# Designing a minibinder for pyridoxamine 5'-phosphate oxidase

The target was pyridoxamine 5'-phosphate oxidase from Chloroflexota.

Target sequence: MPRLERPHFDPSYGITGEPEGASWPATEAKLAASRNYWVATTRRDGAPHAKPVWGLWRDGALWFGCAANSVTGRNLARDPRIAVHLESGDDTVILEGRVQVIAPTPELVLAYNRKYAQPDDQEAEGAAWYRFAPSVALTWLESDFLKTAARWVFN

Starting binder: GLSPAEERRLERFMMRLVKSFDDVEGGEEDDEEAAEAIIRYLEQLGEVTGAEAIGRRAVAAQERRARRKKRRRRRR

The two are predicted to dock like this:
Amino acid sequence: MPRLERPHFDPSYGITGEPEGASWPATEAKLAASRNYWVATTRRDGAPHAKPVWGLWRDGALWFGCAANSVTGRNLARDPRIAVHLESGDDTVILEGRVQVIAPTPELVLAYNRKYAQPDDQEAEGAAWYRFAPSVALTWLESDFLKTAARWVFN
Amino acid sequence: GLSPAEERRLERFMMRLVKSFDDVEGGEEDDEEAAEAIIRYLEQLGEVTGAEAIGRRAVAAQERRARRKKRRRRRR
């Protein structure tokens, strides 16, 4: 379970107390239910790149693959820093941290294929695979931002 | 460490990445970028799994494929 904090607000706002309605298990349910994960990576010259990927949220991490020679694959091979966010700007989930390269297990590939209605034995040729356990997450409801905004800190 | 079965699976996975280099299209710069990305990934995977010898073999295989493709371009 991550530690719950407030985002780093300007002190003049006078915000005190914990965010209302913040729940990491509820956030994990949103992550697990999502089909597209928007990943942001850094190009060689520092410019941002963003694209959606398929993935699995389990065991506190996003497990995903991309072609090793794609822009995302080349970026992550050079610089493992990543930000990931879900579809909604109104019910927002943002994850930040670093990826770890992995070789996927047969069980991971099977779960991935079933989530996306692919043949059970489908393998993406040339895919690089990553485990992303965030170091920080940010969550809020746009309609009630100051009350709901939360910063989740991981070990 | 890895079991012998896990090592064989890892080596097969790494060699699939090496083989994907054959599908890279474009010019010499595209080939060079792809080879670099694959090599970096293979090195990192060898390190995190503790299978550096397997990783080095896969890197060597990637380097051979890149050299072979470069020679074919020059023969034209």

All structures and effects on binding here were computed, and none was tested experimentally.

## L17G/E33R

L17G/E33R was predicted to weaken binding severely, leaving no reliable pose. Binder L17, in helix 1, had rested on target G126 and A127, while E33, in helix 2, formed salt bridges with target R44 and R74. Glycine removes the packing side chain and can loosen a helix, and arginine brings positive charge toward positive charge. Either could explain the loss.

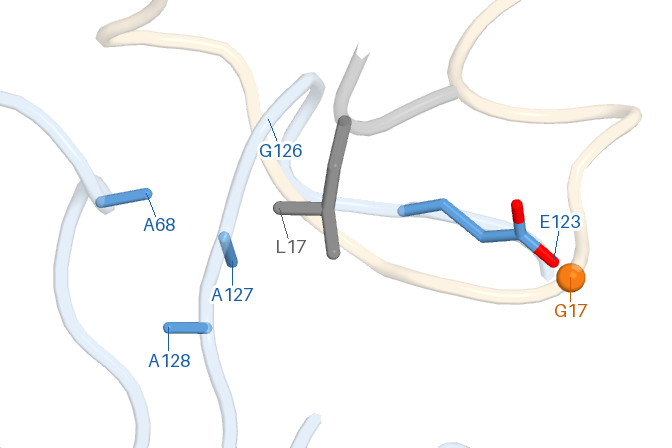
L17G overlaid on the earlier pose near target G126 and A127, with the old side chain gray, the new one orange and target residues blue. These views use one predicted model apiece and draw its polar contacts as dashes; only those that persist from model to model count as bonds in the text.

## D23N/Y41K/L45D

The calculation strongly disfavored D23N/Y41K/L45D. Binder D23 had no persistent contact, but in helix 2, Y41 packed against target V101, A128 and Y130 and hydrogen-bonded to the backbone of I102 and W129. Nearby, binder L45 covered target V101, I102 and A103. No convincing complex emerged, plausibly because charges suit this largely nonpolar patch poorly.

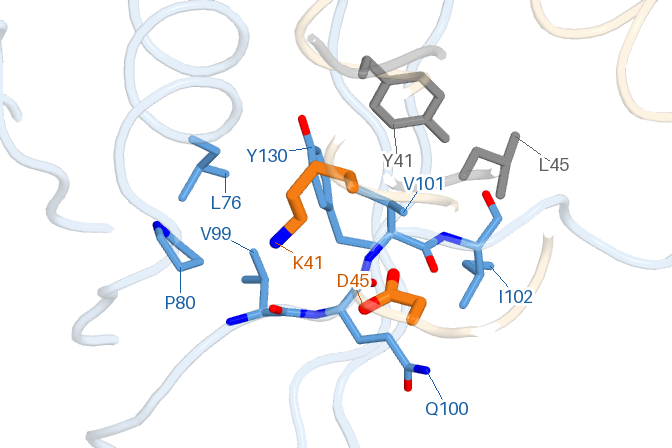
Y41K and L45D superimposed on the earlier pose beside target V101, I102 and Y130.

## E33Y/Y41V/L45K

E33Y/Y41V/L45K was predicted to be very damaging, and the binder's placement became uncertain. Tyrosine at 33 cannot form salt bridges with the target arginines, valine at 41 lacks the reach and hydroxyl of tyrosine, and lysine at 45 puts charge where leucine had packed. Their separate costs could not be distinguished.

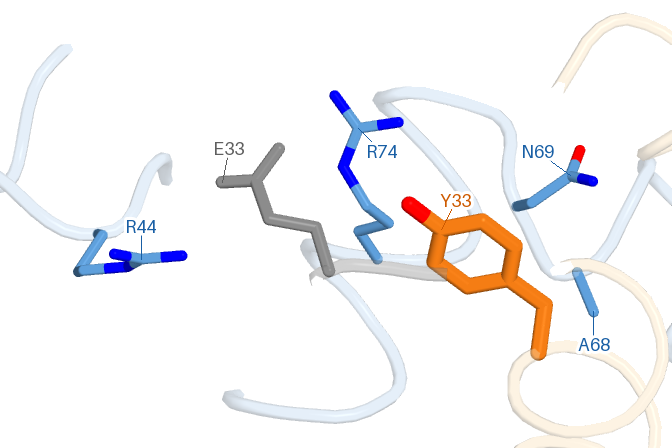
E33Y placed on the earlier pose near target R44 and R74.

## L10Y/Q44E/L45F

L10Y/Q44E/L45F was predicted to destabilize the complex greatly. Binder L10 had only grazed target A103, while Q44 and L45 both lay against target V101. Phenylalanine kept position 45 nonpolar, so bulk there or at position 10 may have been the problem, as may the new charge at 44. There was no dependable pose to settle the question.

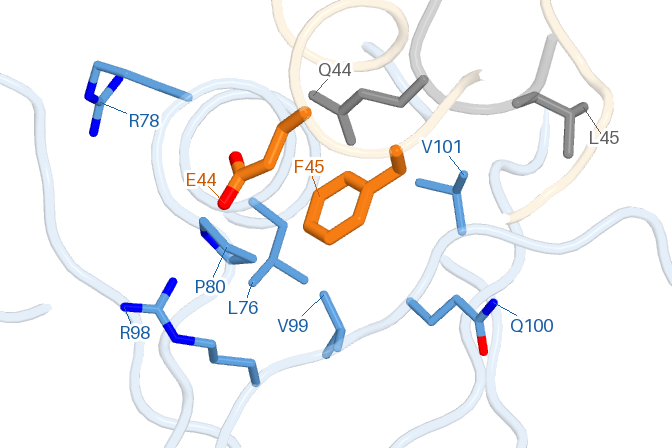
L45F and Q44E overlaid on the earlier pose near target R98, V99, Q100 and V101.

## F13H/I38F/V48I

A large loss of binding was predicted for F13H/I38F/V48I, which could not be positioned with confidence. Binder F13 had packed against target A103, P104 and W129, V48 met target V101, and I38 just brushed target A68. Histidine made position 13 more polar, while the other substitutions added bulk to helix 2 and may have crowded it.

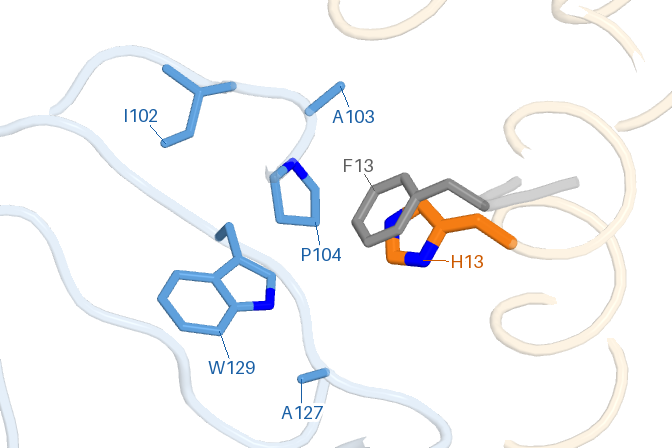
F13H beside target A103, P104 and W129.

## L10H/F13I

L10H/F13I was also strongly disfavored by the calculation. Both positions lie in helix 1 and had faced target A103. Isoleucine replaced the flat ring at 13 with a branched side chain, and histidine added polarity at 10. Either might disturb local packing, but the model was too uncertain to show how. The starting design remained the incumbent, the best so far.

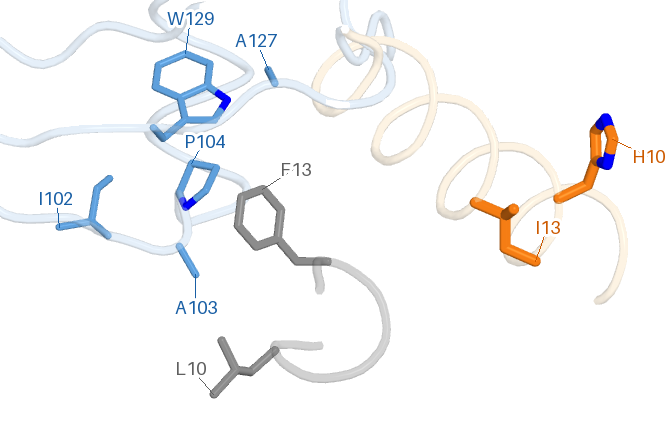
F13I and L10H superimposed on the earlier pose near target A103, P104 and W129.

## L17V/K70A

L17V/K70A was predicted to strengthen binding and became the incumbent. Binder V17 kept the contact with target G126 but gave up A127, and binder S20 now also packed against G126. Position 70, in helix 3, had no lasting target contact in either form. A shorter nonpolar side chain may let helix 1 settle against the target loop, although K70A could have contributed indirectly.

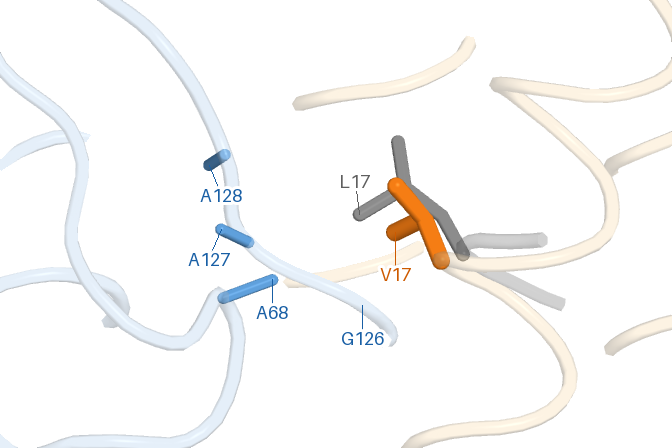
L17V near target A68, G126 and A127.

## F13H/E47R/R71E

F13H/E47R/R71E was predicted to improve binding further, and all three substitutions were carried forward. Binder H13 retained target P104 but lost A103 and W129, while positions 47 and 71 stayed out of steady contact. Elsewhere, binder E33 paired with target R44, as it had at the start, and S20 no longer packed against target G126.

These contacts did not readily explain the gain. They did show that histidine could be accommodated, suggesting that I38F or V48I lay behind the earlier loss with F13H.

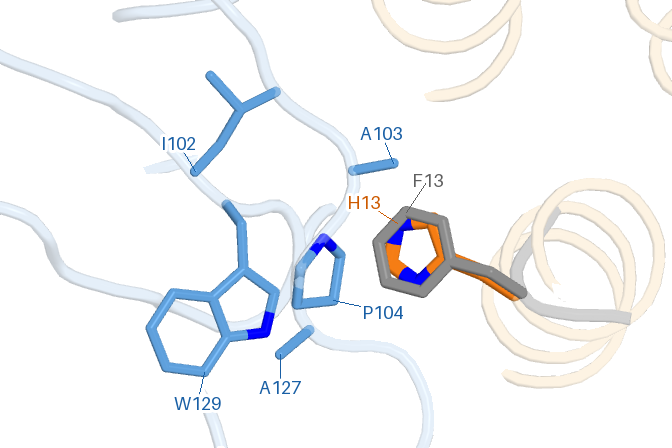
F13H with target A103, P104, A127 and W129.

## S20N/V24I

S20N/V24I was predicted to impair binding sharply. Binder S20 had made a backbone hydrogen bond with target N69, whereas N20 bonded to the backbone of target G126. In the binder's adjoining loop, I24 packed against N69 as valine had, and binder A34 gained contact with N69 too. The larger side chains may have shifted the fit around N69, but the contacts alone hardly explained so large a loss.

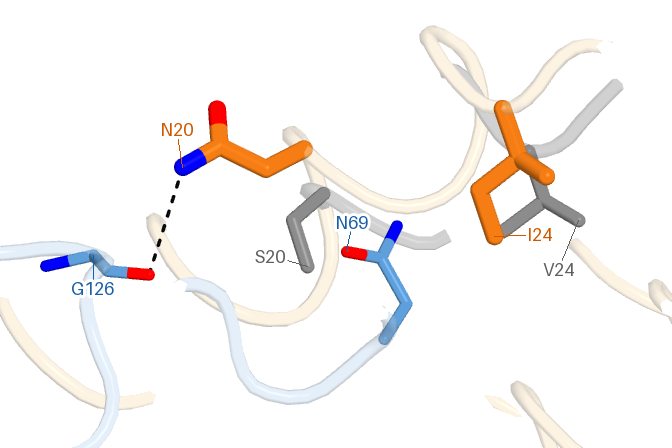
S20N and V24I beside target N69 and G126.

## V17N/F21Y/E33Y

The calculation heavily disfavored V17N/F21Y/E33Y and gave no trustworthy pose. Asparagine put a polar amide where binder V17 had met target G126, and F21Y added a hydroxyl to a ring that only skimmed target N69. E33Y again removed the acid facing target R44 and R74. Every replacement of E33 had accompanied a large predicted loss, though always alongside other substitutions.

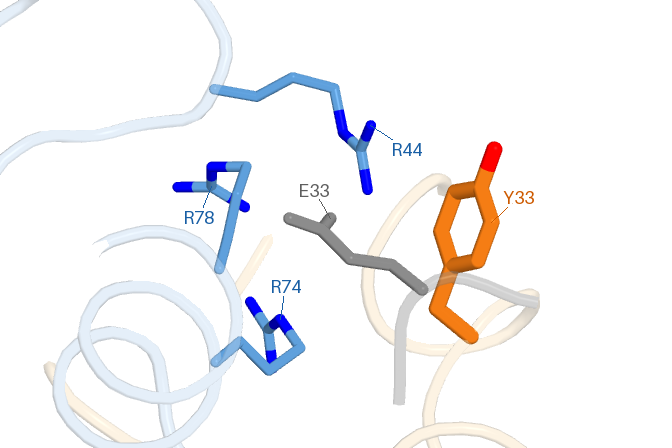
E33Y near target R44, R74 and R78.

## R9K/A34E/R40L

R9K/A34E/R40L was predicted to be highly damaging, with no well-defined complex. Binder R9 had packed against target P106 and R40 against target A77, a reminder that arginine offers a long packing surface as well as charge. Binder A34 lay at the edge of contact with target N69 and R74. Glutamate there might attract R74, but may have needed more room than was available.

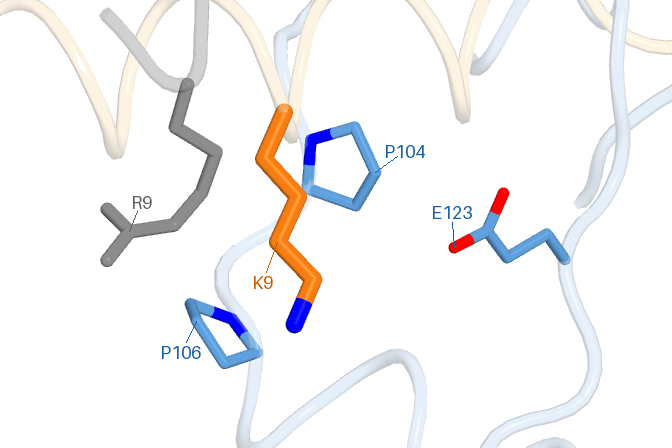
R9K near target P104, P106 and E123.

## S20N/V24N

Much weaker binding was predicted for S20N/V24N, and the pose became unreliable. Both binder positions had contacted target N69, and asparagine at 24 replaced nonpolar packing with a polar group. Since both variants containing S20N fared badly, asparagine at 20 was a reasonable suspect, although both also removed V24.

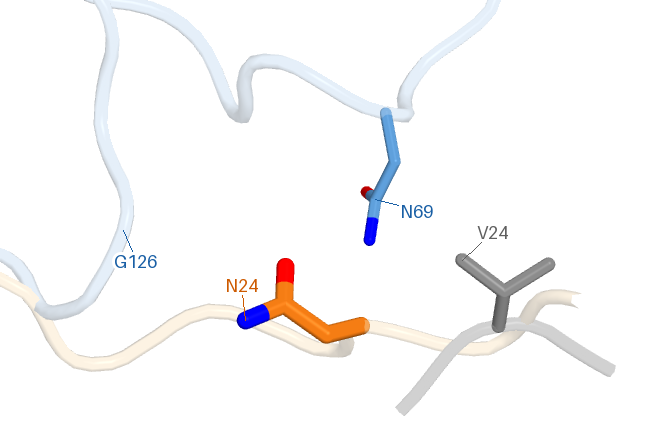
S20N's companion V24N overlaid on the earlier pose near target N69 and G126.

## E43Q/Q44E

E43Q/Q44E was predicted to be advantageous and became the incumbent. Binder position 43 made no steady contact before or after. E44 still packed against target V101 but lost the hydrogen bond that Q44 had made to the backbone of target A77. The swap moved a negative charge along helix 2 without creating a new contact, so the gain had no clear structural explanation. It did suggest that L10Y or L45F had caused the earlier loss with Q44E.

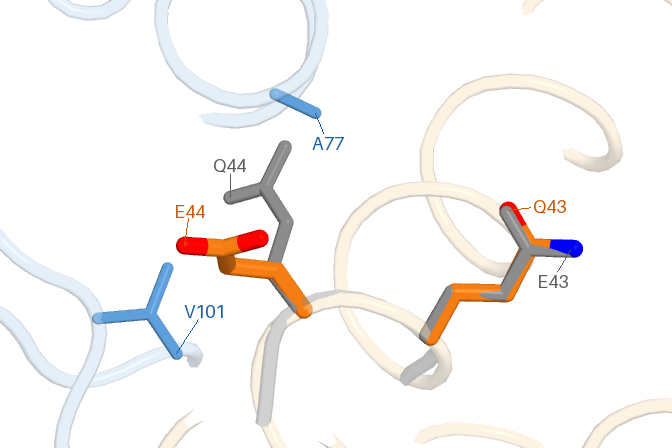
Q44E and E43Q near target A77 and V101.

## A37S/E44N

A37S/E44N was predicted to weaken binding, though less drastically than the earlier losses. Binder S37 still packed against target R74 and N44 against target V101, while binder V17 gained contact with target A68. Serine and asparagine both favor helices less than the residues they replaced, which might have made helix 2 less stable even as its contacts persisted.

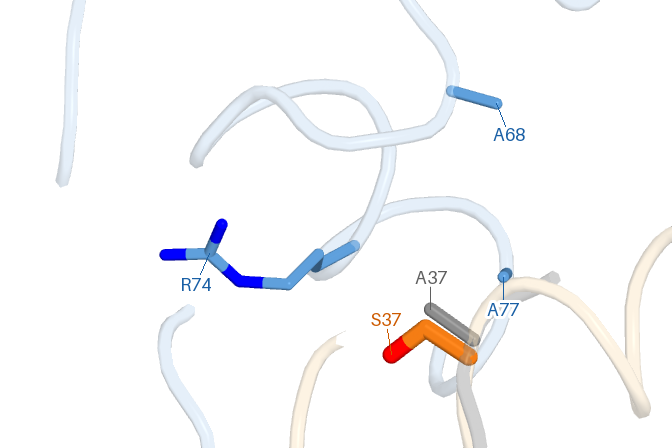
A37S beside target A68, R74 and A77.

## A53E/R56A

A53E/R56A was predicted to be tolerated, leaving binding essentially unchanged. Both positions lie in helix 3, and neither made persistent contact with the target before or after, which probably explains why the shift in charge mattered little. The incumbent was retained.

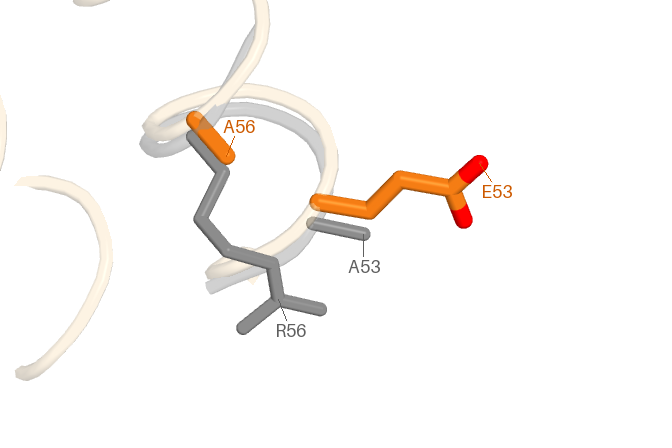
A53E and R56A, with no target residue close enough to be drawn.

## Y41W/L45E

Y41W/L45E was predicted to destabilize the complex severely, and no credible pose remained. Binder Y41 had packed against target V101 and A128 while hydrogen-bonding to the backbone of I102 and W129. Tryptophan is aromatic but larger and lacks the hydroxyl, and glutamate at 45 brought charge toward target V101, I102 and A103. Either could have spoiled the fit.

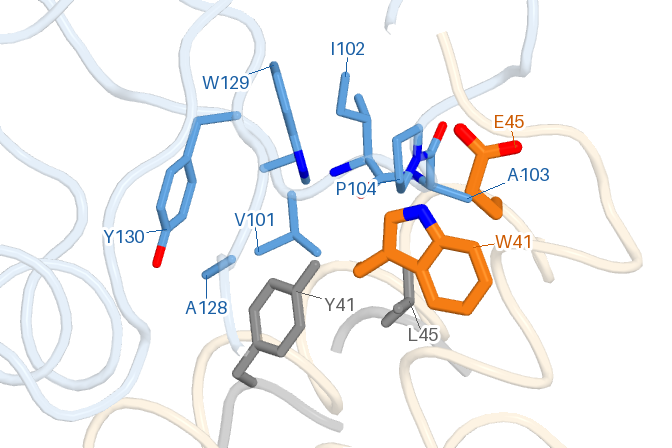
Y41W and L45E superimposed on the earlier pose near target V101, I102, A103, A128 and W129.

## The resulting design

The best design was the E43Q/Q44E variant, which carried F13H/L17V/E43Q/Q44E/E47R/K70A/R71E relative to the start. It had a confidently modeled interface and was predicted to bind far better than the starting binder.

Final binder: GLSPAEERRLERHMMRVVKSFDDVEGGEEDDEEAAEAIIRYLQELGRVTGAEAIGRRAVAAQERRARRKAERRRRR

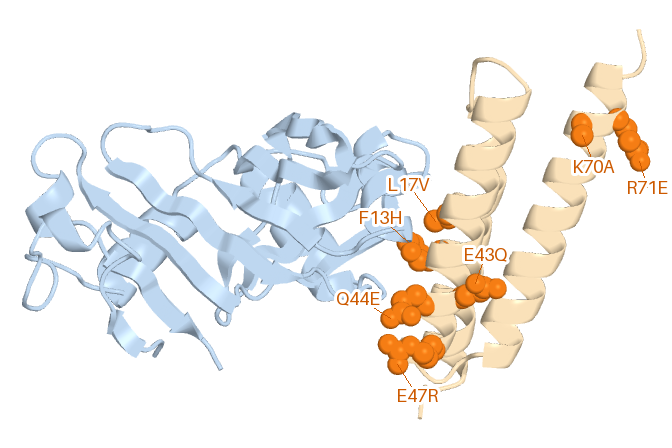
The whole final complex, with the target pale blue, the binder pale orange and side chains that differ from the start as orange spheres.

## What the predictions favor

The predictions favored tyrosine at binder position 41, combining packing with hydrogen bonds to the backbone of target I102 and W129, and leucine at 45 against target V101, I102 and A103. Beside them, glutamate or glutamine suited position 44. Helix 2 also offered acids to the target's arginines, with E33 pairing with R74 and E36 with R44 in the final model. Small A37 fitted against target R74, and R40 against target A77.

Along helix 1, the favored design placed R9 on target P106, a histidine ring at 13 on P104, R16 in a salt bridge with E123, and a compact nonpolar valine at 17 on G126. Binder S20 and V24 met target N69.

The calculations argued against charged or bulkier residues at 41 and 45, loss of the acid at 33, glycine or asparagine at 17, asparagine at 20, and the combination A37S/E44N. Helix 3 appeared more permissive. Because every variant combined substitutions, these preferences remain inferences about individual positions.